Student: How does an antibody grip a helical surface crowded with carboxylates, with only scattered nonpolar side chains? That is the problem at this site on bacterial large ribosomal subunit protein uL29.

The target is: MNIVEIRALSDEDLLNSLEDQKEAVFNLRFQAATSQLEDMNAIRRTRRDIARIKLVVRERELAAQQGNQPSAPREKSKKGGKK

The starting Fv is: VH: QVQLVQSGAEVKKPGASVKVSCKAFGYIFTSYTLHWVRQAPGQGLEWVGWIRPKTGRTRYAQKFQGRVTMTRDTSISTAYMELSRLRSDDTAVYYCARANPNLNRALDSWGQGTMVTVSS VL: DIQMTQSPSSVSASVGDRVTIACQASQYIVSFLNWYQQRPGKAPQLLIYKGSSLQSGVPSRFSGSGSGTDFTLTINSLQPEDFATYYCQQSKDSPFTFGGGTKLEIK

This is the structural model for those sequences.
Amino acid sequence: MNIVEIRALSDEDLLNSLEDQKEAVFNLRFQAATSQLEDMNAIRRTRRDIARIKLVVRERELAAQQGNQPSAPREKSKKGGKK
Amino acid sequence: QVQLVQSGAEVKKPGASVKVSCKAFGYIFTSYTLHWVRQAPGQGLEWVGWIRPKTGRTRYAQKFQGRVTMTRDTSISTAYMELSRLRSDDTAVYYCARANPNLNRALDSWGQGTMVTVSS
Amino acid sequence: DIQMTQSPSSVSASVGDRVTIACQASQYIVSFLNWYQQRPGKAPQLLIYKGSSLQSGVPSRFSGSGSGTDFTLTINSLQPEDFATYYCQQSKDSPFTFGGGTKLEIK
């Protein structure tokens, strides 16, 4: 997932995606250790996705602390989600 | 080889419950969210819900909320969908499908389907 | 809920033809759009994910395009085995809704 896709996710789906990507890294590392992994760059890409998801999670946490915003729709009105 | 094998066809009366099973092979069961999708005869695909096998957390389509329960047994890599208070319009093939987080949660492997017939 | 609208609901075409199928989301879904093929009596199979990426083992005559709300599946040089029903699906938000399907009939 690129950053635009990640920013489009609801809070629930963002956290679910983080959990999924952590499980995916574990699975990919097992496949690599057993010589079953066809795409060796998949681990690196998945780790990059985890970092991006964590960044967006932290951004939303800070936004919630800095201001009392009304409950926003899970989908943002702008492309690429919130800053 | 990834494979999802579902339980056999069921015939039920209105008001009864049905429990469909889905056994996973060839991948780490707890690493992928499992979805349930149904298809009434001659109709399109309808999303029922998902379960996260590692945690047991679920999400259901509003239409099924209160009538569907999704569970799993991680020791045998098996997921279950139970639908209660069956009606004739619940007659459908019920599929389990694996969501791949690397493919933006696309359903990359499907079970063969379980026909559930609700008739009086 | 995000509604997915497919058009046409059915199409007849000959082997070798080019066919396009449209899918429109009621809300912006970025590229969380997947395409499935369902042959008669079979379970659906993933063709396209992220709007345009081909699943492993899918012939290159299949292609996907679009982003946001408007998406297209194209089949170039139609083959007899492509007789099937095609579904789009959004995977952005629960419920992960499907389009109504497009039945492709080969003359």

Tutor: Every structure and binding outcome here comes from computation, not measurement. Binder residues carry HC or LC, for heavy or light chain, and unmarked residues are the target's. Numbering runs sequentially along each chain.

Student: The first trial is HC N104H/LC V30L. HC Asn104 hydrogen-bonds to Glu5, and LC Val30 rests against it. What happens?

Tutor: The pair ranks about level with the start, which remains the incumbent, our best design so far. LC Leu30 covers Glu5, Ala8 and Leu9, but HC His104 only grazes Met1, and LC Ser31 and LC Lys92 lose their hydrogen bonds. Added packing may offset the polar losses.

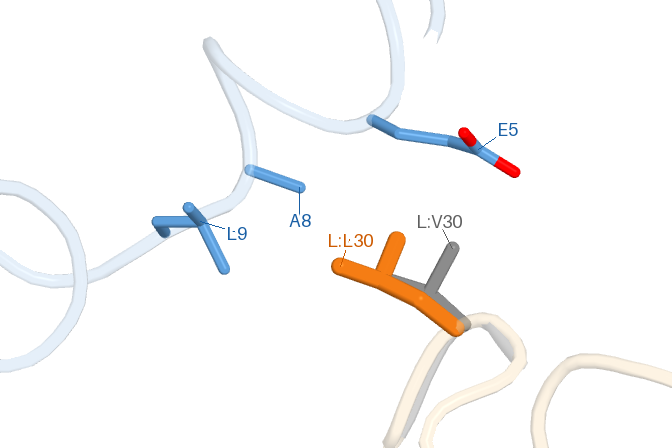
LC V30L is overlaid near Glu5, Ala8 and Leu9, with the old side chain gray, the new one orange and target residues blue. The close-ups each come from a single predicted structure, whose polar contacts are dashed; the text follows the consensus of the predictions, so the two can differ.

Student: What about LC Y28K, where the tyrosine just brushes Lys79?

Tutor: It is predicted to be harmless, without improving on the incumbent. The lysine finds no lasting partner, so this position probably contributes little.

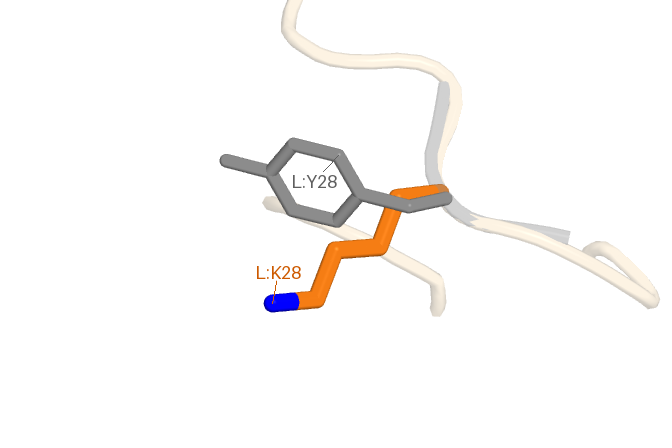
LC Y28K is overlaid, with no target residue close enough to draw.

Student: Next is HC R52L/LC V30Y. HC Arg52 forms salt bridges with Glu19 and Asp20 and hydrogen-bonds to the Asn16 backbone; LC Val30 touches Glu5.

Tutor: This scores far below the incumbent, and the binder cannot be placed reliably. Losing the arginine's polar network is a plausible cause, though the tyrosine could also contribute.

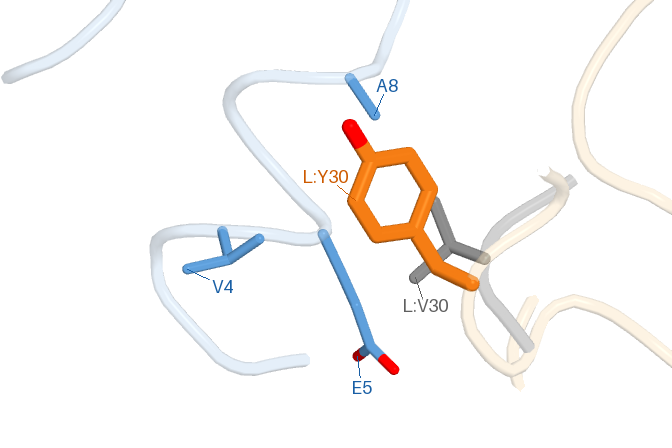
LC V30Y is shown with Val4, Glu5 and Ala8.

Student: And HC T55N? The threonine hardly reaches Glu19.

Tutor: Predicted affinity is essentially unchanged, and the threonine stays. Asparagine makes no persistent contact, suggesting a peripheral position.

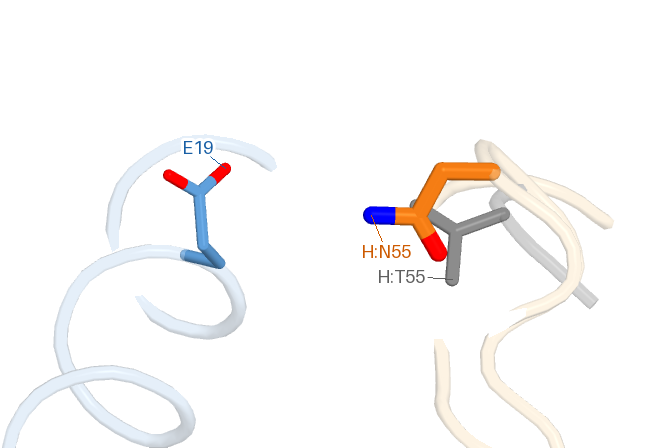
HC T55N is shown with Glu19.

Student: HC R52H alone replaces the arginine that holds Asn16, Glu19 and Asp20. How does it fare?

Tutor: It ranks worse, with no dependable binding geometry. Histidine is shorter and mostly neutral, so it probably cannot bridge those two carboxylates.

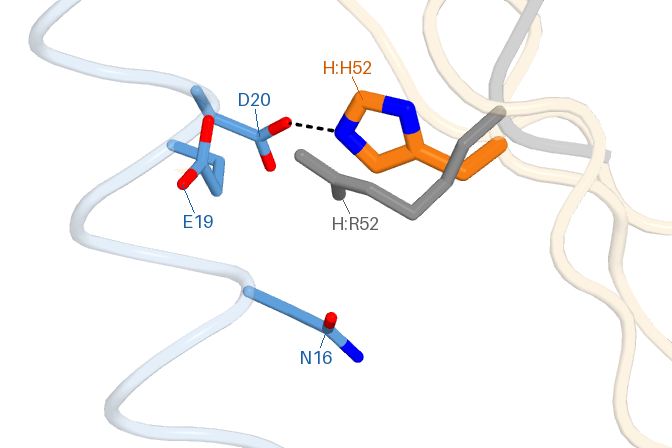
HC R52H is shown with Asn16, Glu19 and Asp20.

Student: What does HC N104H do by itself, given the asparagine's bond to Glu5?

Tutor: It scores about the same, so the incumbent stands. Histidine keeps that hydrogen bond and meets Met1, while HC Arg57 gains a bond to Asn16. One donor apparently substitutes for another.

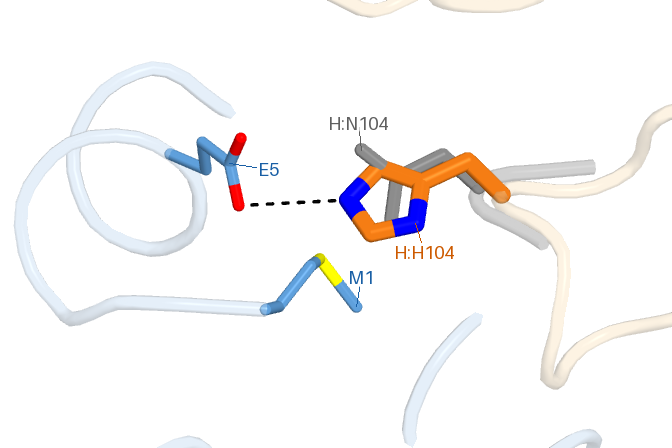
HC N104H is shown with Met1 and Glu5.

Student: HC R59Y/LC D93I removes a salt bridge to Glu12 and a negative charge near Asp13. What is the balance?

Tutor: Roughly even, and neither is kept. HC Tyr59 lies against Glu12 and LC Ile93 against Asp13. The binder shifts, with HC Arg52 taking over Glu23 from HC Lys54. Relieved repulsion may compensate for lost attraction.

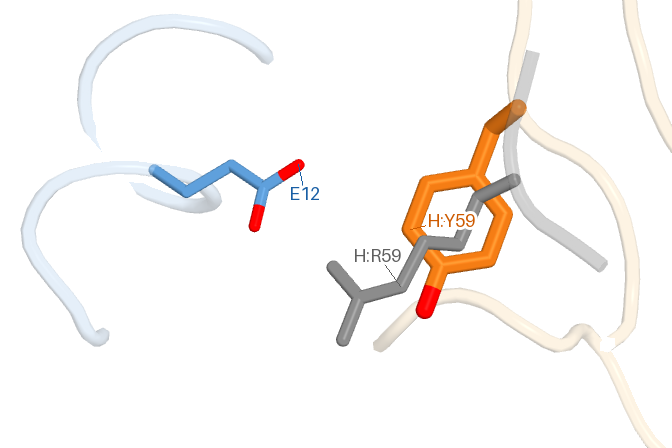
HC R59Y is shown with Glu12.

Student: Consider HC S31N/LC S31G. The HC serine touches Glu23, and the LC serine hydrogen-bonds to Glu5.

Tutor: The calculation has no clear preference, so both serines remain. HC Asn31 adds a hydrogen bond to Asn27, while LC Gly31 gives up the one to Glu5. These effects may cancel.

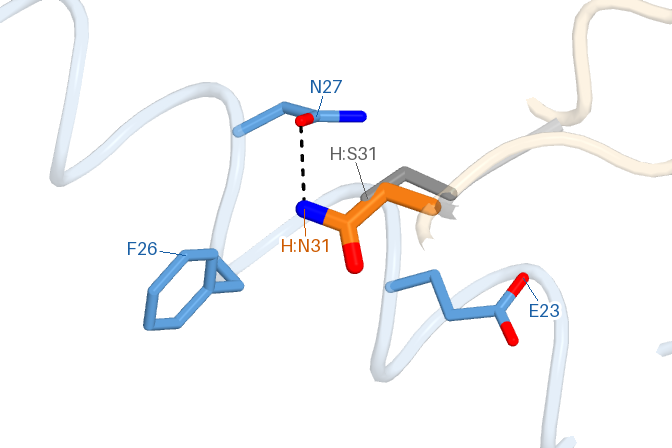
HC S31N is shown with Glu23, Phe26 and Asn27.

Student: What of HC N102L? This CDR-H3 asparagine only skims Gln21, Ala24, Leu28 and Thr46.

Tutor: Predicted affinity increases, making this the incumbent. Leucine settles against Ala24 and Leu28. That nonpolar patch likely suits a hydrocarbon better than an amide, which sheds water there without gaining hydrogen bonds.

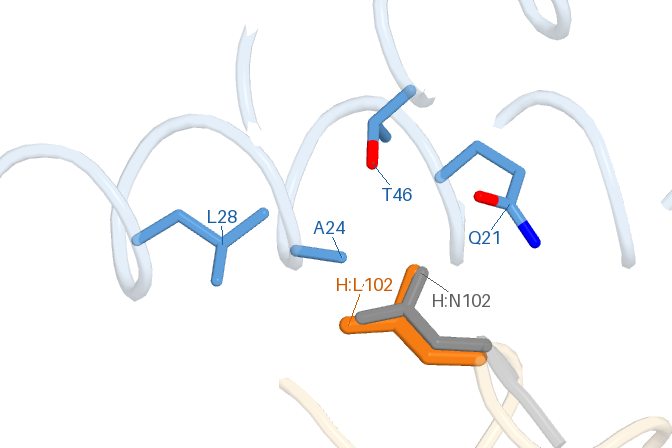
HC N102L is shown with Gln21, Ala24, Leu28 and Thr46.

Student: On that background comes HC K54R, where lysine pairs with Glu23.

Tutor: It ranks better and is carried forward. Arginine bridges both Glu19 and Glu23, probably because its broad guanidinium group can span two acids. HC Arg52 switches a salt bridge from Glu19 to Glu23, HC Trp50 meets Asn16, and the LC Ser94 backbone bonds to Asp13.

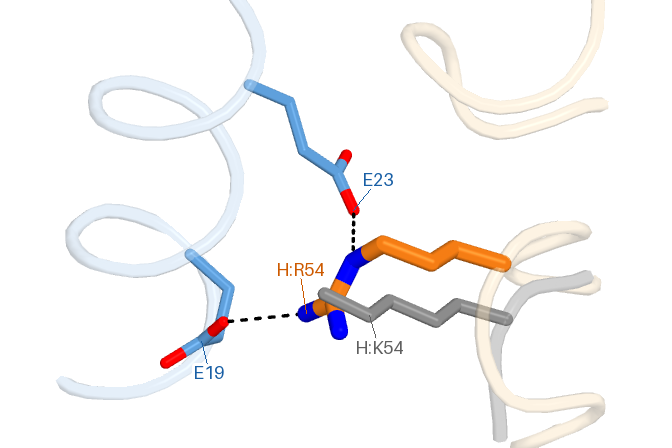
HC K54R is shown with Glu19 and Glu23.

Student: How about HC R52S? That arginine now pairs with Asp20 and Glu23, touches Glu19 and still bonds to the Asn16 backbone.

Tutor: The calculation disfavors it. Serine holds no stable contact, presumably being too short, and it has no charge to offer. Nearby HC Arg54 apparently cannot compensate.

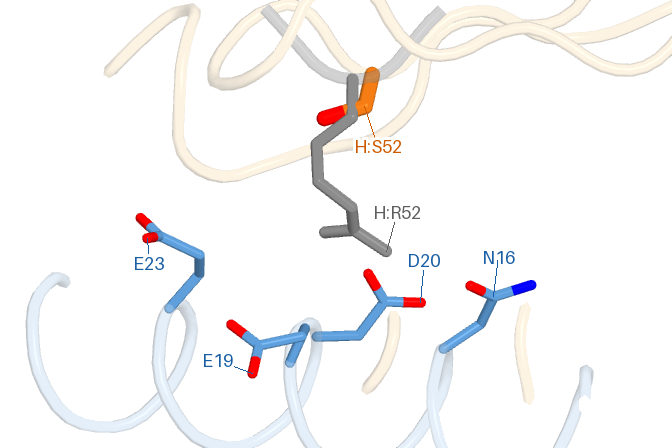
HC R52S is shown with Asn16, Glu19, Asp20 and Glu23.

Student: In LC K92F, the outgoing lysine leans on Ala8 and hydrogen-bonds to its backbone. What follows?

Tutor: Predicted affinity decreases. Phenylalanine contacts Ala8 and Leu9, but its ring cannot donate that hydrogen bond, and HC Arg105 loses its packing against Asp13. The added nonpolar contact seems insufficient repayment.

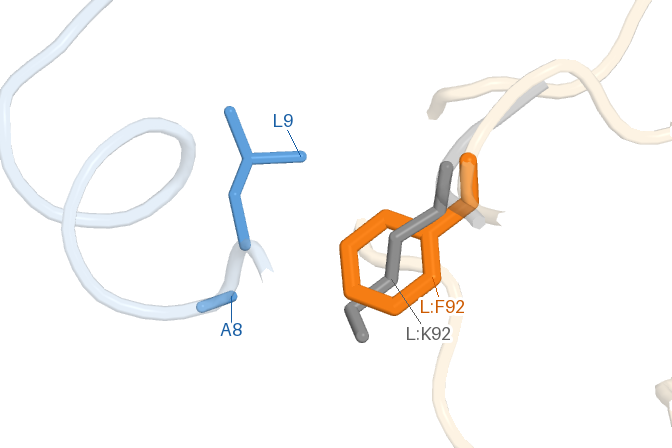
LC K92F is shown with Ala8 and Leu9.

Student: Take HC Y32H/HC R54K. The tyrosine contacts and hydrogen-bonds to Asn27; the arginine bridges Glu19 and Glu23.

Tutor: Together they score below the incumbent. HC His32 scarcely reaches Asn27, and HC Lys54 holds only Glu23. Undoing the earlier arginine gain probably costs something, while the histidine's share is unresolved.

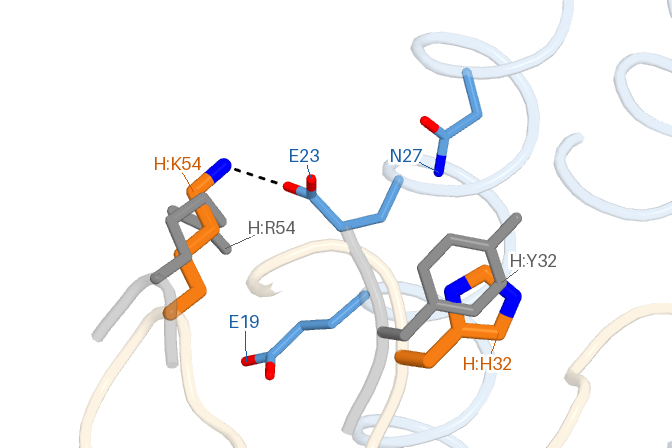
HC Y32H/HC R54K is shown with Glu19, Glu23 and Asn27.

Student: And HC I28Q/LC S94T? The isoleucine lies against Phe26, Asn27 and Phe30, and the serine's backbone bonds to Asp13.

Tutor: The pair is predicted to be helpful and joins the incumbent. HC Gln28 touches only Asn27, and LC Thr94 keeps the backbone bond. HC Ser31 gains packing against Asn27 and HC Arg54 against Glu23, while HC Leu102 leaves Ala24. These contacts do not clearly explain the gain, and neither mutation can be credited alone.

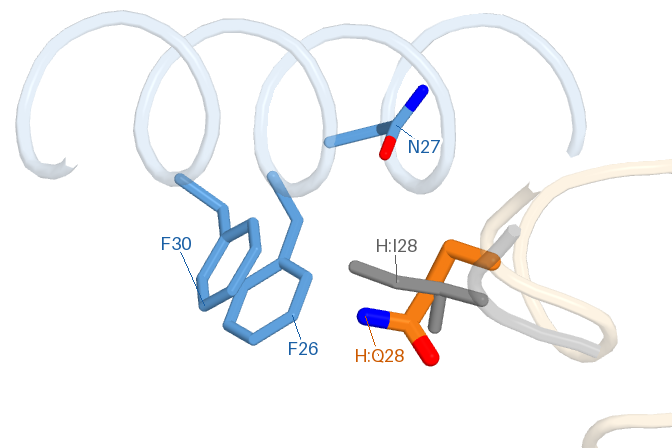
HC I28Q is shown with Phe26, Asn27 and Phe30.

Student: What about LC F32R/LC D93R? The phenylalanine sits against Met1, Glu5 and Leu9, and the aspartate is near Asp13.

Tutor: That ranks far worse. The binder shifts, with LC Arg32 merely grazing Met1 and LC Arg93 barely reaching Asp13. Neither forms a salt bridge, so the aromatic packing may be sacrificed for little return.

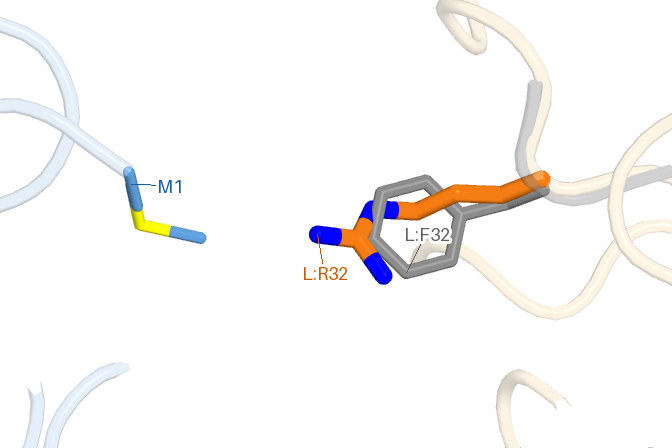
LC F32R is overlaid near Met1.

Student: HC R52Y puts a ring where arginine engages Asn16, Glu19, Asp20 and Glu23. How does it compare?

Tutor: Predicted affinity decreases sharply, and no trustworthy arrangement emerges. Tyrosine has size and a hydrogen-bond donor, so the likely missing ingredients are positive charge and flexible reach.

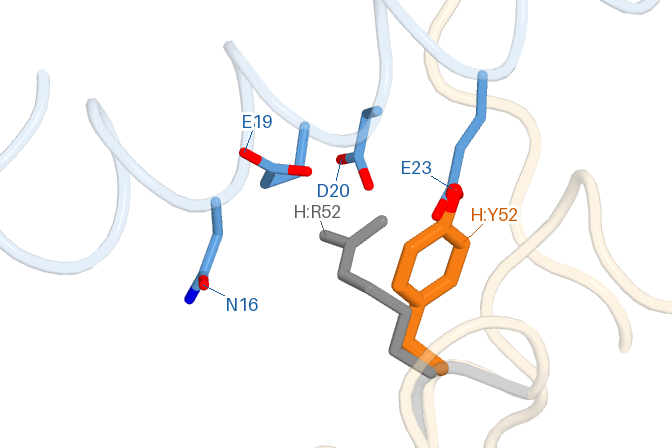
HC R52Y is overlaid on the incumbent's pose beside Asn16, Glu19, Asp20 and Glu23.

Student: And LC F32Y/LC T94Y? The phenylalanine covers Met1, Glu5 and Leu9; the threonine's backbone bonds to Asp13.

Tutor: The calculation strongly disfavors them. LC Tyr32 bonds to the Glu5 backbone but loses Met1. LC Tyr94 presses against Asp13 without the backbone bond, and HC Arg105 loses its packing there. Crowding around Asp13 or burial of the new hydroxyl near Glu5 could be responsible.

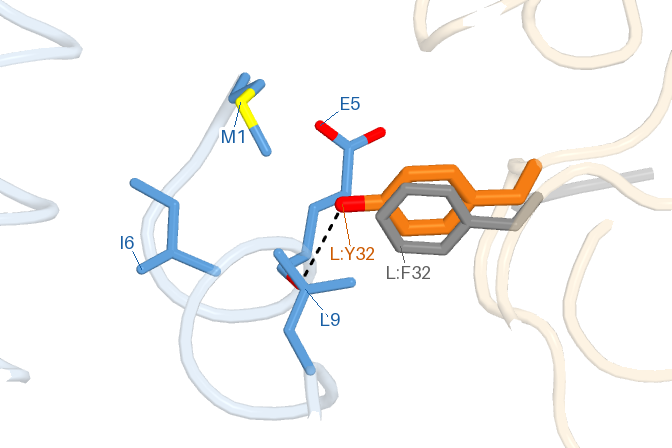
LC F32Y is shown with Met1, Glu5, Ile6 and Leu9.

Student: Which design ranks best overall?

Tutor: The one carrying HC I28Q/HC K54R/HC N102L/LC S94T, which scores far above the start and has a confidently predicted interface.

Its sequence is: VH: QVQLVQSGAEVKKPGASVKVSCKAFGYQFTSYTLHWVRQAPGQGLEWVGWIRPRTGRTRYAQKFQGRVTMTRDTSISTAYMELSRLRSDDTAVYYCARANPLLNRALDSWGQGTMVTVSS VL: DIQMTQSPSSVSASVGDRVTIACQASQYIVSFLNWYQQRPGKAPQLLIYKGSSLQSGVPSRFSGSGSGTDFTLTINSLQPEDFATYYCQQSKDTPFTFGGGTKLEIK

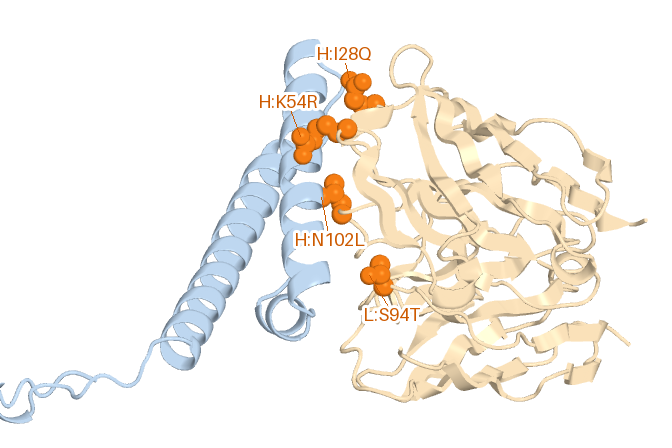
The final complex shows the target in pale blue, the binder in pale orange and the mutated side chains as orange spheres.

Student: So what does this target want from a binder?

Tutor: The predictions favor arginines at HC 52 and HC 54, facing Glu19, Asp20 and Glu23, and a nonpolar leucine at HC 102 against Leu28. They favor keeping LC Phe32 over Met1 and Leu9, and LC Lys92 as a donor to the Ala8 backbone. HC Gln28 and LC Thr94 are supported only as a pair. Around these, HC Arg59 and HC Arg105 pair with Glu12 and Asp13, HC Tyr32 bonds to Asn27, and asparagine or histidine at HC 104 serves Glu5.

The calculations argue against replacing HC Arg52, trading the hydrogen bond at LC 92 for a ring, or changing LC Phe32 together with LC 93 or LC 94 in the ways tried. Even on this acidic surface, positive charge seems useful only where it can reach a partner.